User: My target is the chaperone modulator CbpM from Micromonosporaceae, possibly just one domain of it. Where does my 63-residue minibinder sit on it?

Target: MPYTLVRSAKTARLSLDAFAADADVHPELLRRLVNLGLIDPYVDSAGQFWFSPTQLSTLARARRLHDGLGLNYAAVGIVLDLLARIDELEAAVRSGRRPARRSPPWT

Starting binder: MPSLRRRLKRAIRKALRRVPPANWKEVLVKILRFVLENGGDEDGDEDVEEFIEEFERFLERFA

Computed backbone of the complex, before any changes:
Amino acid sequence: MPYTLVRSAKTARLSLDAFAADADVHPELLRRLVNLGLIDPYVDSAGQFWFSPTQLSTLARARRLHDGLGLNYAAVGIVLDLLARIDELEAAVRSGRRPARRSPPWT
Amino acid sequence: MPSLRRRLKRAIRKALRRVPPANWKEVLVKILRFVLENGGDEDGDEDVEEFIEEFERFLERFA
């Protein structure tokens, strides 16, 4: 995988095309991943998308699940959310806190 | 208006409201198993829509 110049959000606010190039994906796939909620860009007042370099690892993980487990990207998103929620429940048990009757809403 | 992922997270949260908190992990694991078994490998719009409909129908079982 080619390395791109991605250091911090302060020094590299990546446009959609630049982020897609850095991730070696077609921009239309990136737009689809945004629509599915797998990547959450900053949206400026003009409606333009801006990506953080740290989101490259998020995309790589989603692609590994998609390719490695044969899951469509909507299913990948659900798997990631379920694993995060399960981890939250397990963390609450380890800390001795009991979950509330209702979980906090996902955001 | 909301993103698809937010819609699906909301659907899961809604299903869990009817489940005693002691059983939440068990139900989440059952949902995870469904997705892993039925998530398909096709990313076409119709394939994704079909998966979402099956997923939402499955979640009704926990209501």
């Amino acid at each position: 995988m080619p390395y791109t110049l991605v250091r911090s959000a302060k020094t590299a606010r990546l446009s959609l095309d630049a982020f897609a190039a850095d991730a070696d994906v077609h921009p239309e796939l990136l737009r689809r991943l945004v629509n599915l909620g797998l990547i959450d860009p900053y949206v400026d007042s003009a409606g333009q998308f801006w990506f953080s370099p740290t989101q490259l690892s998020t995309l790589a993980r989603a692609r590994r699940l998609h390719d490695g487990l044969g899951l469509n990207y909507a299913a990948v998103g659900i798997v990631l959310d379920l694993l995060a929620r399960i981890d939250e429940l397990e963390a609450a048990v380890r800390s001795g806190r009991r979950p509330a009757r209702r979980s906090p809403p996902w955001t | 208006m909301p993103s698809l992922r937010r819609r699906l997270k909301r659907a899961i949260r809604k299903a869990l409201r009817r489940v005693p908190p002691a059983n939440w992990k068990e139900v989440l694991v059952k949902i995870l198993r469904f997705v892993l078994e039925n998530g398909g490998d096709e990313d076409g719009d119709e394939d994704v829509e079909e998966f979402i409909e099956e997923f939402e129908r499955f979640l009704e079982r926990f209501a």

Advisor: The site is mostly helical, spanning target residues R32 to L38 and H66 to E90, plus the tail around W106. The binder faces it with three helices and a loop. Every structure and binding outcome here is computed, not measured. Each step is compared with the reference, the best design so far, and all mutations are in the binder.

User: Briefly, how do F to W at position 51 and F to I at position 55 change binding?

Advisor: They are predicted to erode it sharply. Both phenylalanines in helix 3 lie against target I78, and F51 also meets target A74 and A75. W51 keeps only A75, while I55 has no lasting contact, so poorer coverage of this hydrophobic patch may be the cause.

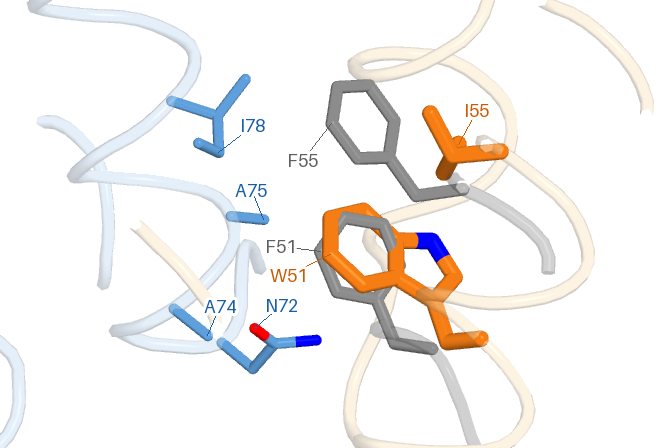
F to W at position 51 and F to I at position 55, with old side chains gray, new ones orange, and target A74, A75 and I78 blue. Throughout, dashed lines are the polar contacts of just the one model drawn; the description keeps to bonds found in a majority of the models.

User: Would I regret ordering L to I at position 4, G to Q at position 44 and F to L at position 55?

Advisor: Not really; predicted binding is about the same, and the reference stays. I4 still meets target L36, and loop position 44 still only grazes target R32. L55 gives up target I78, suggesting that this particular contact is dispensable.

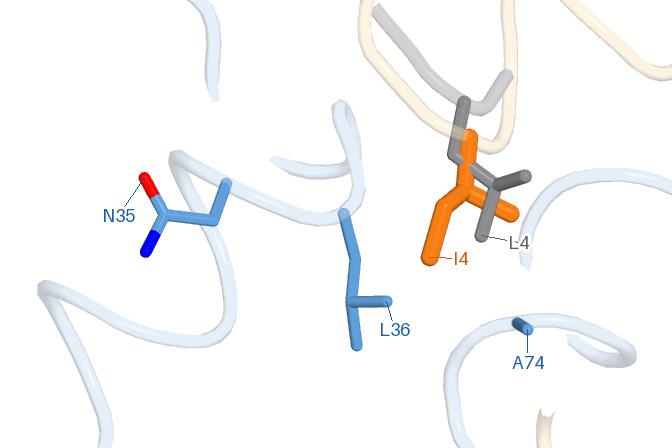
L to I at position 4, with target N35, L36 and A74.

User: Can K to R at position 9 and V to I at position 48 be regarded as beneficial?

Advisor: Yes, they are predicted to help, and this design becomes the reference. In helix 1, R9 loses lysine's contact with target W106 but forms a salt bridge with target D81. In helix 3, the larger I48 rests against target N72 and A74, where valine hardly reached the surface. Either mutation could account for the gain.

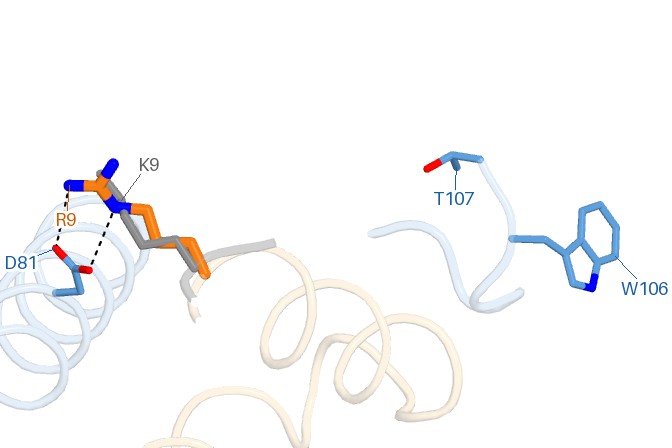
K to R at position 9, with target D81, W106 and T107.

User: What do R to E at position 13 and G to P at position 40 do to binding?

Advisor: They weaken it in the prediction. Position 13 has no stable contact before or after. P40 keeps one backbone hydrogen bond to target N72, but the binder shifts and its G39 loses one. Proline's rigid backbone may suit this loop poorly.

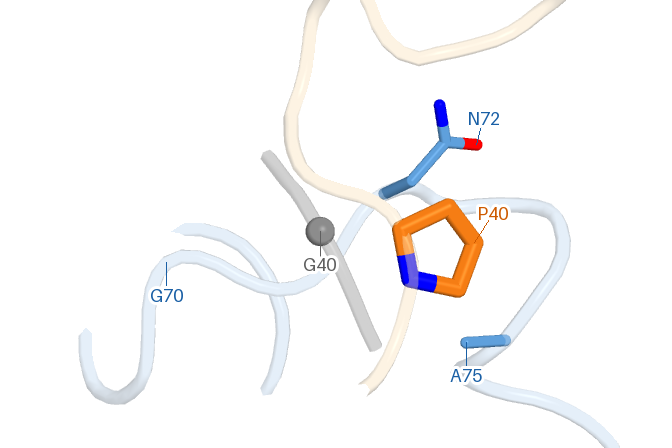
G to P at position 40, with target G70, N72 and A75.

User: Is S to T at position 3 with E to D at position 42 something I'd regret?

Advisor: Not really; modelled binding is essentially unchanged, so the reference holds. T3 gains a contact with target G37, to no evident benefit, and D42 merely brushes target N72, as glutamate did.

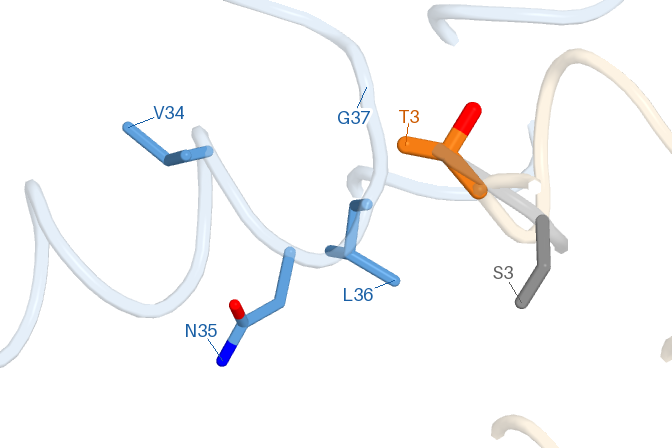
S to T at position 3, with target N35, L36 and G37.

User: Are L to P at position 4, G to A at position 39 and E to D at position 42 beneficial?

Advisor: Yes, predicted binding improves, and all three enter the reference. P4 settles against target L36 at the start of helix 1, where proline is often comfortable. Binder R5 gains hydrogen bonds to the backbone of target L36 and G77, although A39 loses glycine's bonds to target N72. Better seating of helix 1 may outweigh that loss, but no mutation is tested alone.

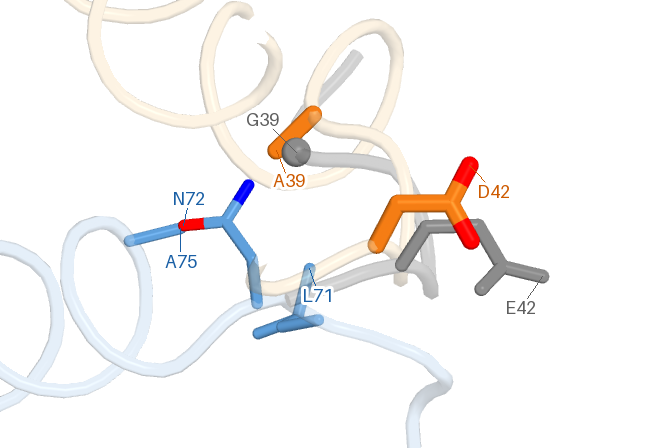
G to A at position 39 and E to D at position 42, with target L71, N72 and A75.

User: How does binding respond to K to L at position 25, G to P at position 40 and D to G at position 41?

Advisor: It is predicted to fall steeply. L25 in helix 2 touches target I86, L89 and E90 but cannot make lysine's salt bridge to E90. In the loop, P40 retains only part of the hydrogen bonding to target N72, and G41 scarcely reaches target G70. Any of these losses could contribute.

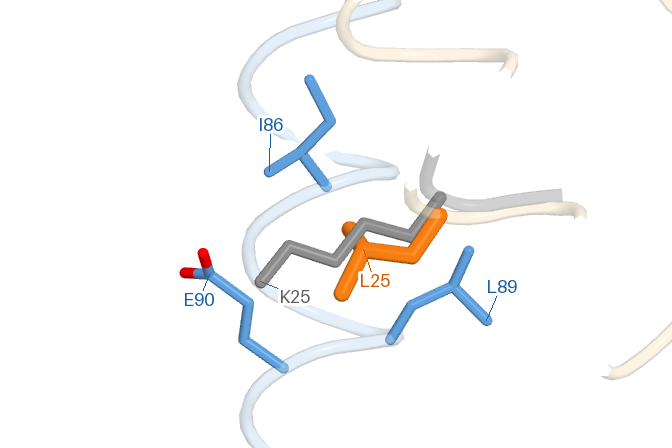
K to L at position 25, with target I86, L89 and E90.

User: Would I regret I to A at position 12 with I to V at position 48?

Advisor: Probably; computed binding gets much worse. From helix 1, I12 reaches target I78, L82 and W106, and alanine holds none of them. V48 keeps target A74 but loses N72. Both mutations remove hydrophobic bulk, probably leaving the interface underfilled.

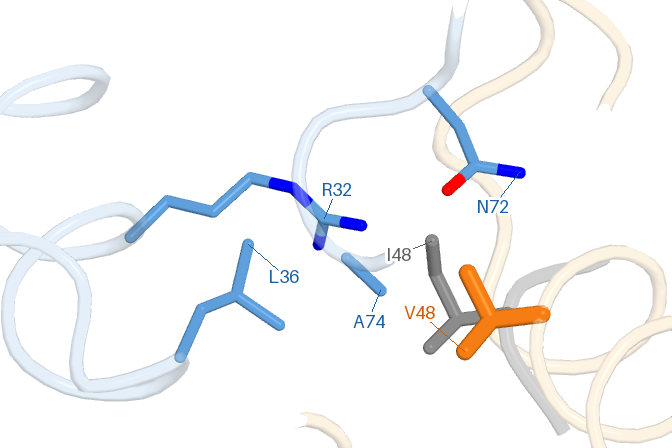
I to V at position 48, with target N72 and A74.

User: Does a step with L to F at position 36, D to E at position 45 and I to K at position 48 help engagement?

Advisor: No, it is predicted to be highly detrimental. The binder cannot be placed reliably, so its new contacts are unknown. In the reference, binder L36 only skims the target, D45 pairs with target R32, and I48 lies on target N72 and A74. A charged lysine in that snug spot is one possible problem.

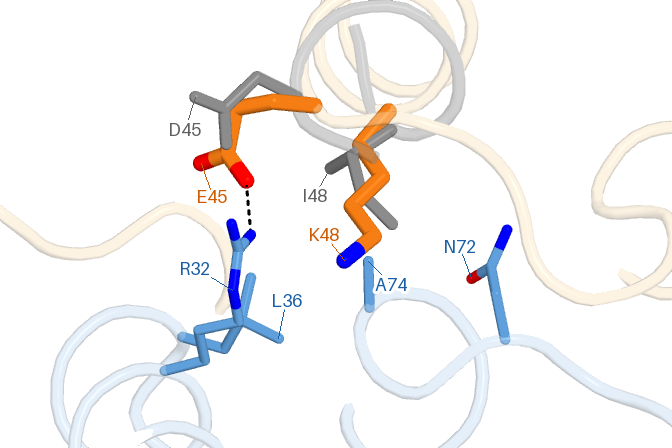
I to K at position 48 and D to E at position 45, with target R32, N72 and A74.

User: What do A to V at position 15 and G to P at position 40 do?

Advisor: They erode predicted binding. Position 15 in helix 1 has no persistent contact either way, and this time P40 preserves the hydrogen bonds to target N72. Binder L8 and K25 lose target A74 and I86, respectively, but contacts at the mutated positions do not explain the result.

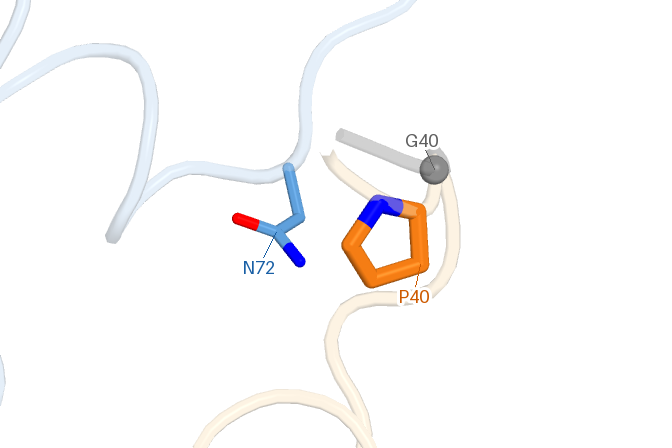
G to P at position 40, with target N72.

User: Would I be sorry to order P to H at position 21, L to T at position 28 and D to I at position 45?

Advisor: Probably; expected binding is far worse, with no trustworthy placement of the binder. In the reference, P21 makes no regular contact, while L28 in helix 2 nestles among target L82, R85, I86 and W106. Threonine is smaller and more polar, and I45 cannot form a salt bridge with target R32, so both are plausible causes.

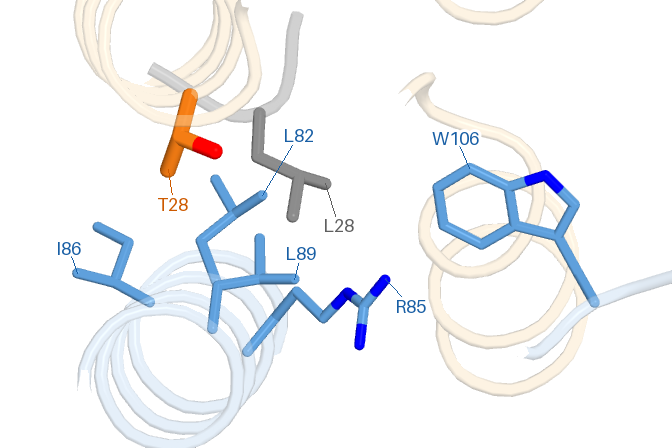
L to T at position 28, with target L82, R85, I86 and W106.

User: Can L to I at position 16 and G to A at position 44 be counted as beneficial?

Advisor: No, they are strongly detrimental in the prediction, which finds no dependable binding arrangement. Binder L16 and G44 only graze target W106 and R32, respectively, so contacts do not explain it. The mutations might disturb the shape of helix 1 or the loop.

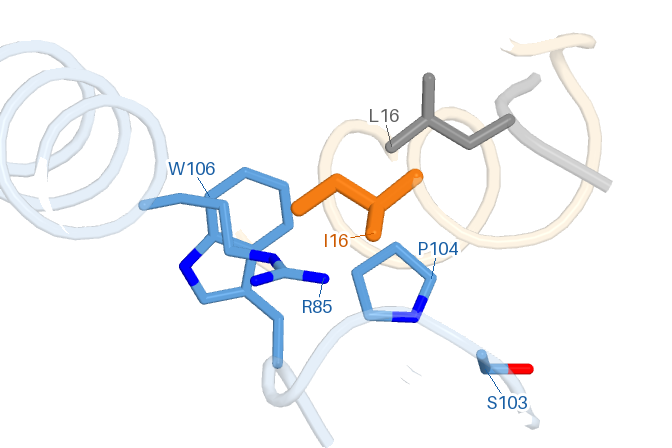
L to I at position 16, with the variant laid onto the reference's pose near target R85, P104 and W106.

User: How do G to Y at position 40, D to S at position 43 and F to Y at position 55 affect binding?

Advisor: They are predicted to weaken it greatly. Binder D43 hydrogen-bonds with target R32, H66 and Y73, whereas S43 sustains no contact. Y40 also loses some backbone bonding to target N72. Y55 gains packing against target I78, apparently too little to offset the disrupted loop.

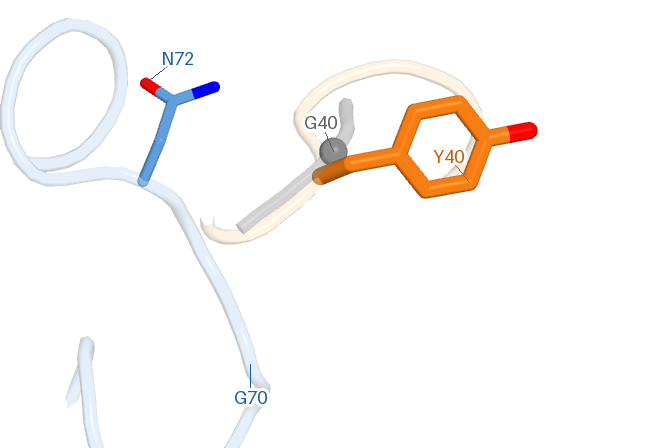
G to Y at position 40, with target G70 and N72.

User: Would I regret K to F at position 25, L to V at position 32 and D to G at position 41?

Advisor: Probably; modelled binding drops a long way. F25 lies against target I86, L89 and E90 without the salt bridge. The shorter V32 in helix 2 keeps target L82 but loses V79, and G41 trades packing against target G70 for a backbone hydrogen bond. A looser hold by helix 2 may contribute, as may a more flexible loop.

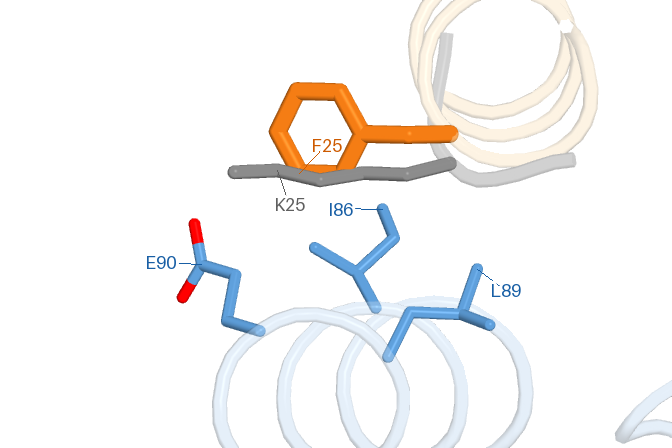
K to F at position 25, with target I86, L89 and E90.

User: Is there any benefit in R to H at position 5, L to F at position 8 and D to E at position 41?

Advisor: No, the step is predicted to be detrimental. H5 keeps hydrogen bonds to target L36 and G37 but loses the bond to G77 and the salt bridge to D81. F8 still meets target A74 and I78, and E41 still meets target G70. That points tentatively to histidine, which is shorter than arginine and mostly neutral.

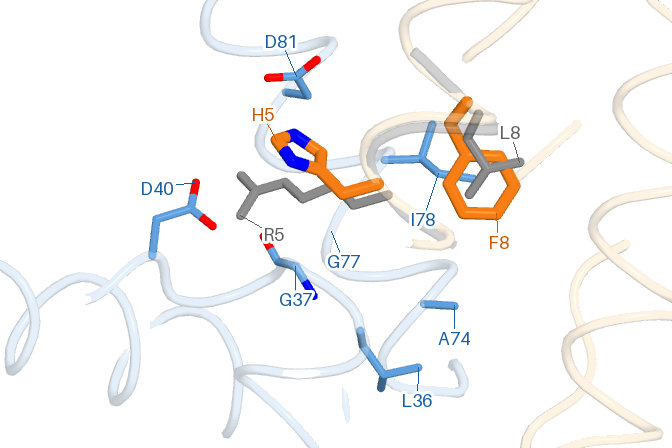
R to H at position 5 and L to F at position 8, with target G37, G77, I78 and D81.

User: What happens with R to L at position 5, L to R at position 8 and V to L at position 29?

Advisor: Predicted binding erodes severely, and the binder shifts. L5 touches target L36 but has none of arginine's polar bonds. R8 loses target A74 and I78, and L29 loses target I86. Swapping the charged and hydrophobic positions in helix 1 probably mismatches both with the surface opposite.

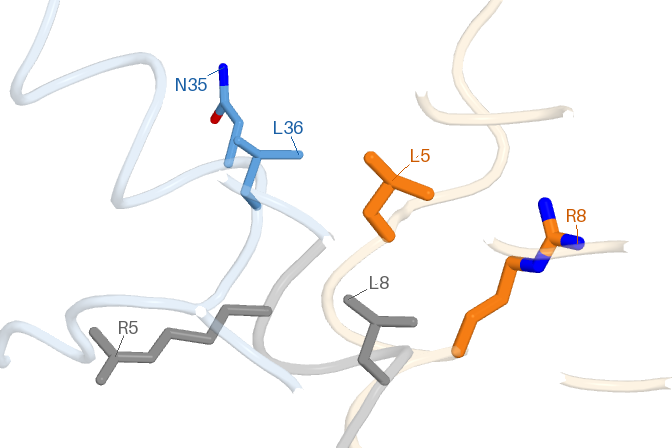
R to L at position 5 and L to R at position 8, with the old binder laid onto the new pose near target N35 and L36.

User: Is R to E at position 13 with I to M at position 31 an order I'd regret?

Advisor: Not really; predicted binding is about level, and the reference stays. E13 loses a hydrogen bond to the backbone of target W106, which seems expendable. M31 keeps isoleucine's hydrophobic contact with target L82.

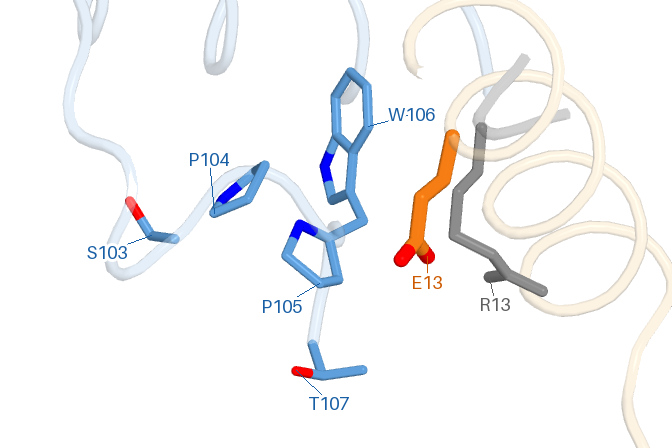
R to E at position 13, with target P105, W106 and T107.

User: Which design is best overall?

Advisor: The reference from step 6, which has a confidently modelled interface and is predicted to bind better than the start. It carries L to P at position 4, K to R at position 9, G to A at position 39, E to D at position 42 and V to I at position 48.

Final binder: MPSPRRRLRRAIRKALRRVPPANWKEVLVKILRFVLENAGDDDGDEDIEEFIEEFERFLERFA

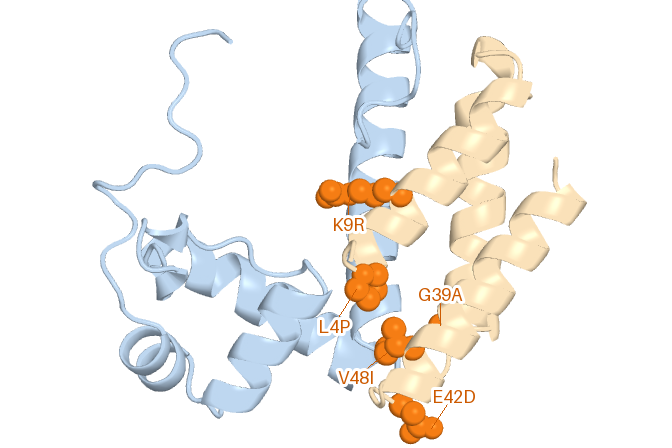
The final complex, with the target pale blue, the binder pale orange and side chains that differ from the start as orange spheres.

User: What does this target want from a binder?

Advisor: The predictions favor a well-filled hydrophobic face, with binder L8, I12, L28, L32, V35, I48 and F51 covering target A74, A75, I78, V79, L82, I86 and W106. Around it they favor complementary charges: arginines at positions 5 and 9 for target D81, lysine at 25 for target E90, and aspartate at 45 for target R32. Binder P4 fits beside target L36, while the loop's G40 and D43 supply hydrogen bonds around target N72 and H66.

Because the mutations come in groups, lessons about single positions are inferences. Binder positions 13, 31 and 55 appear to tolerate some change. The predictions argue against shrinking or charging the central hydrophobic residues, trading salt bridges for extra packing, and replacing the binder's G40, D41 or D43.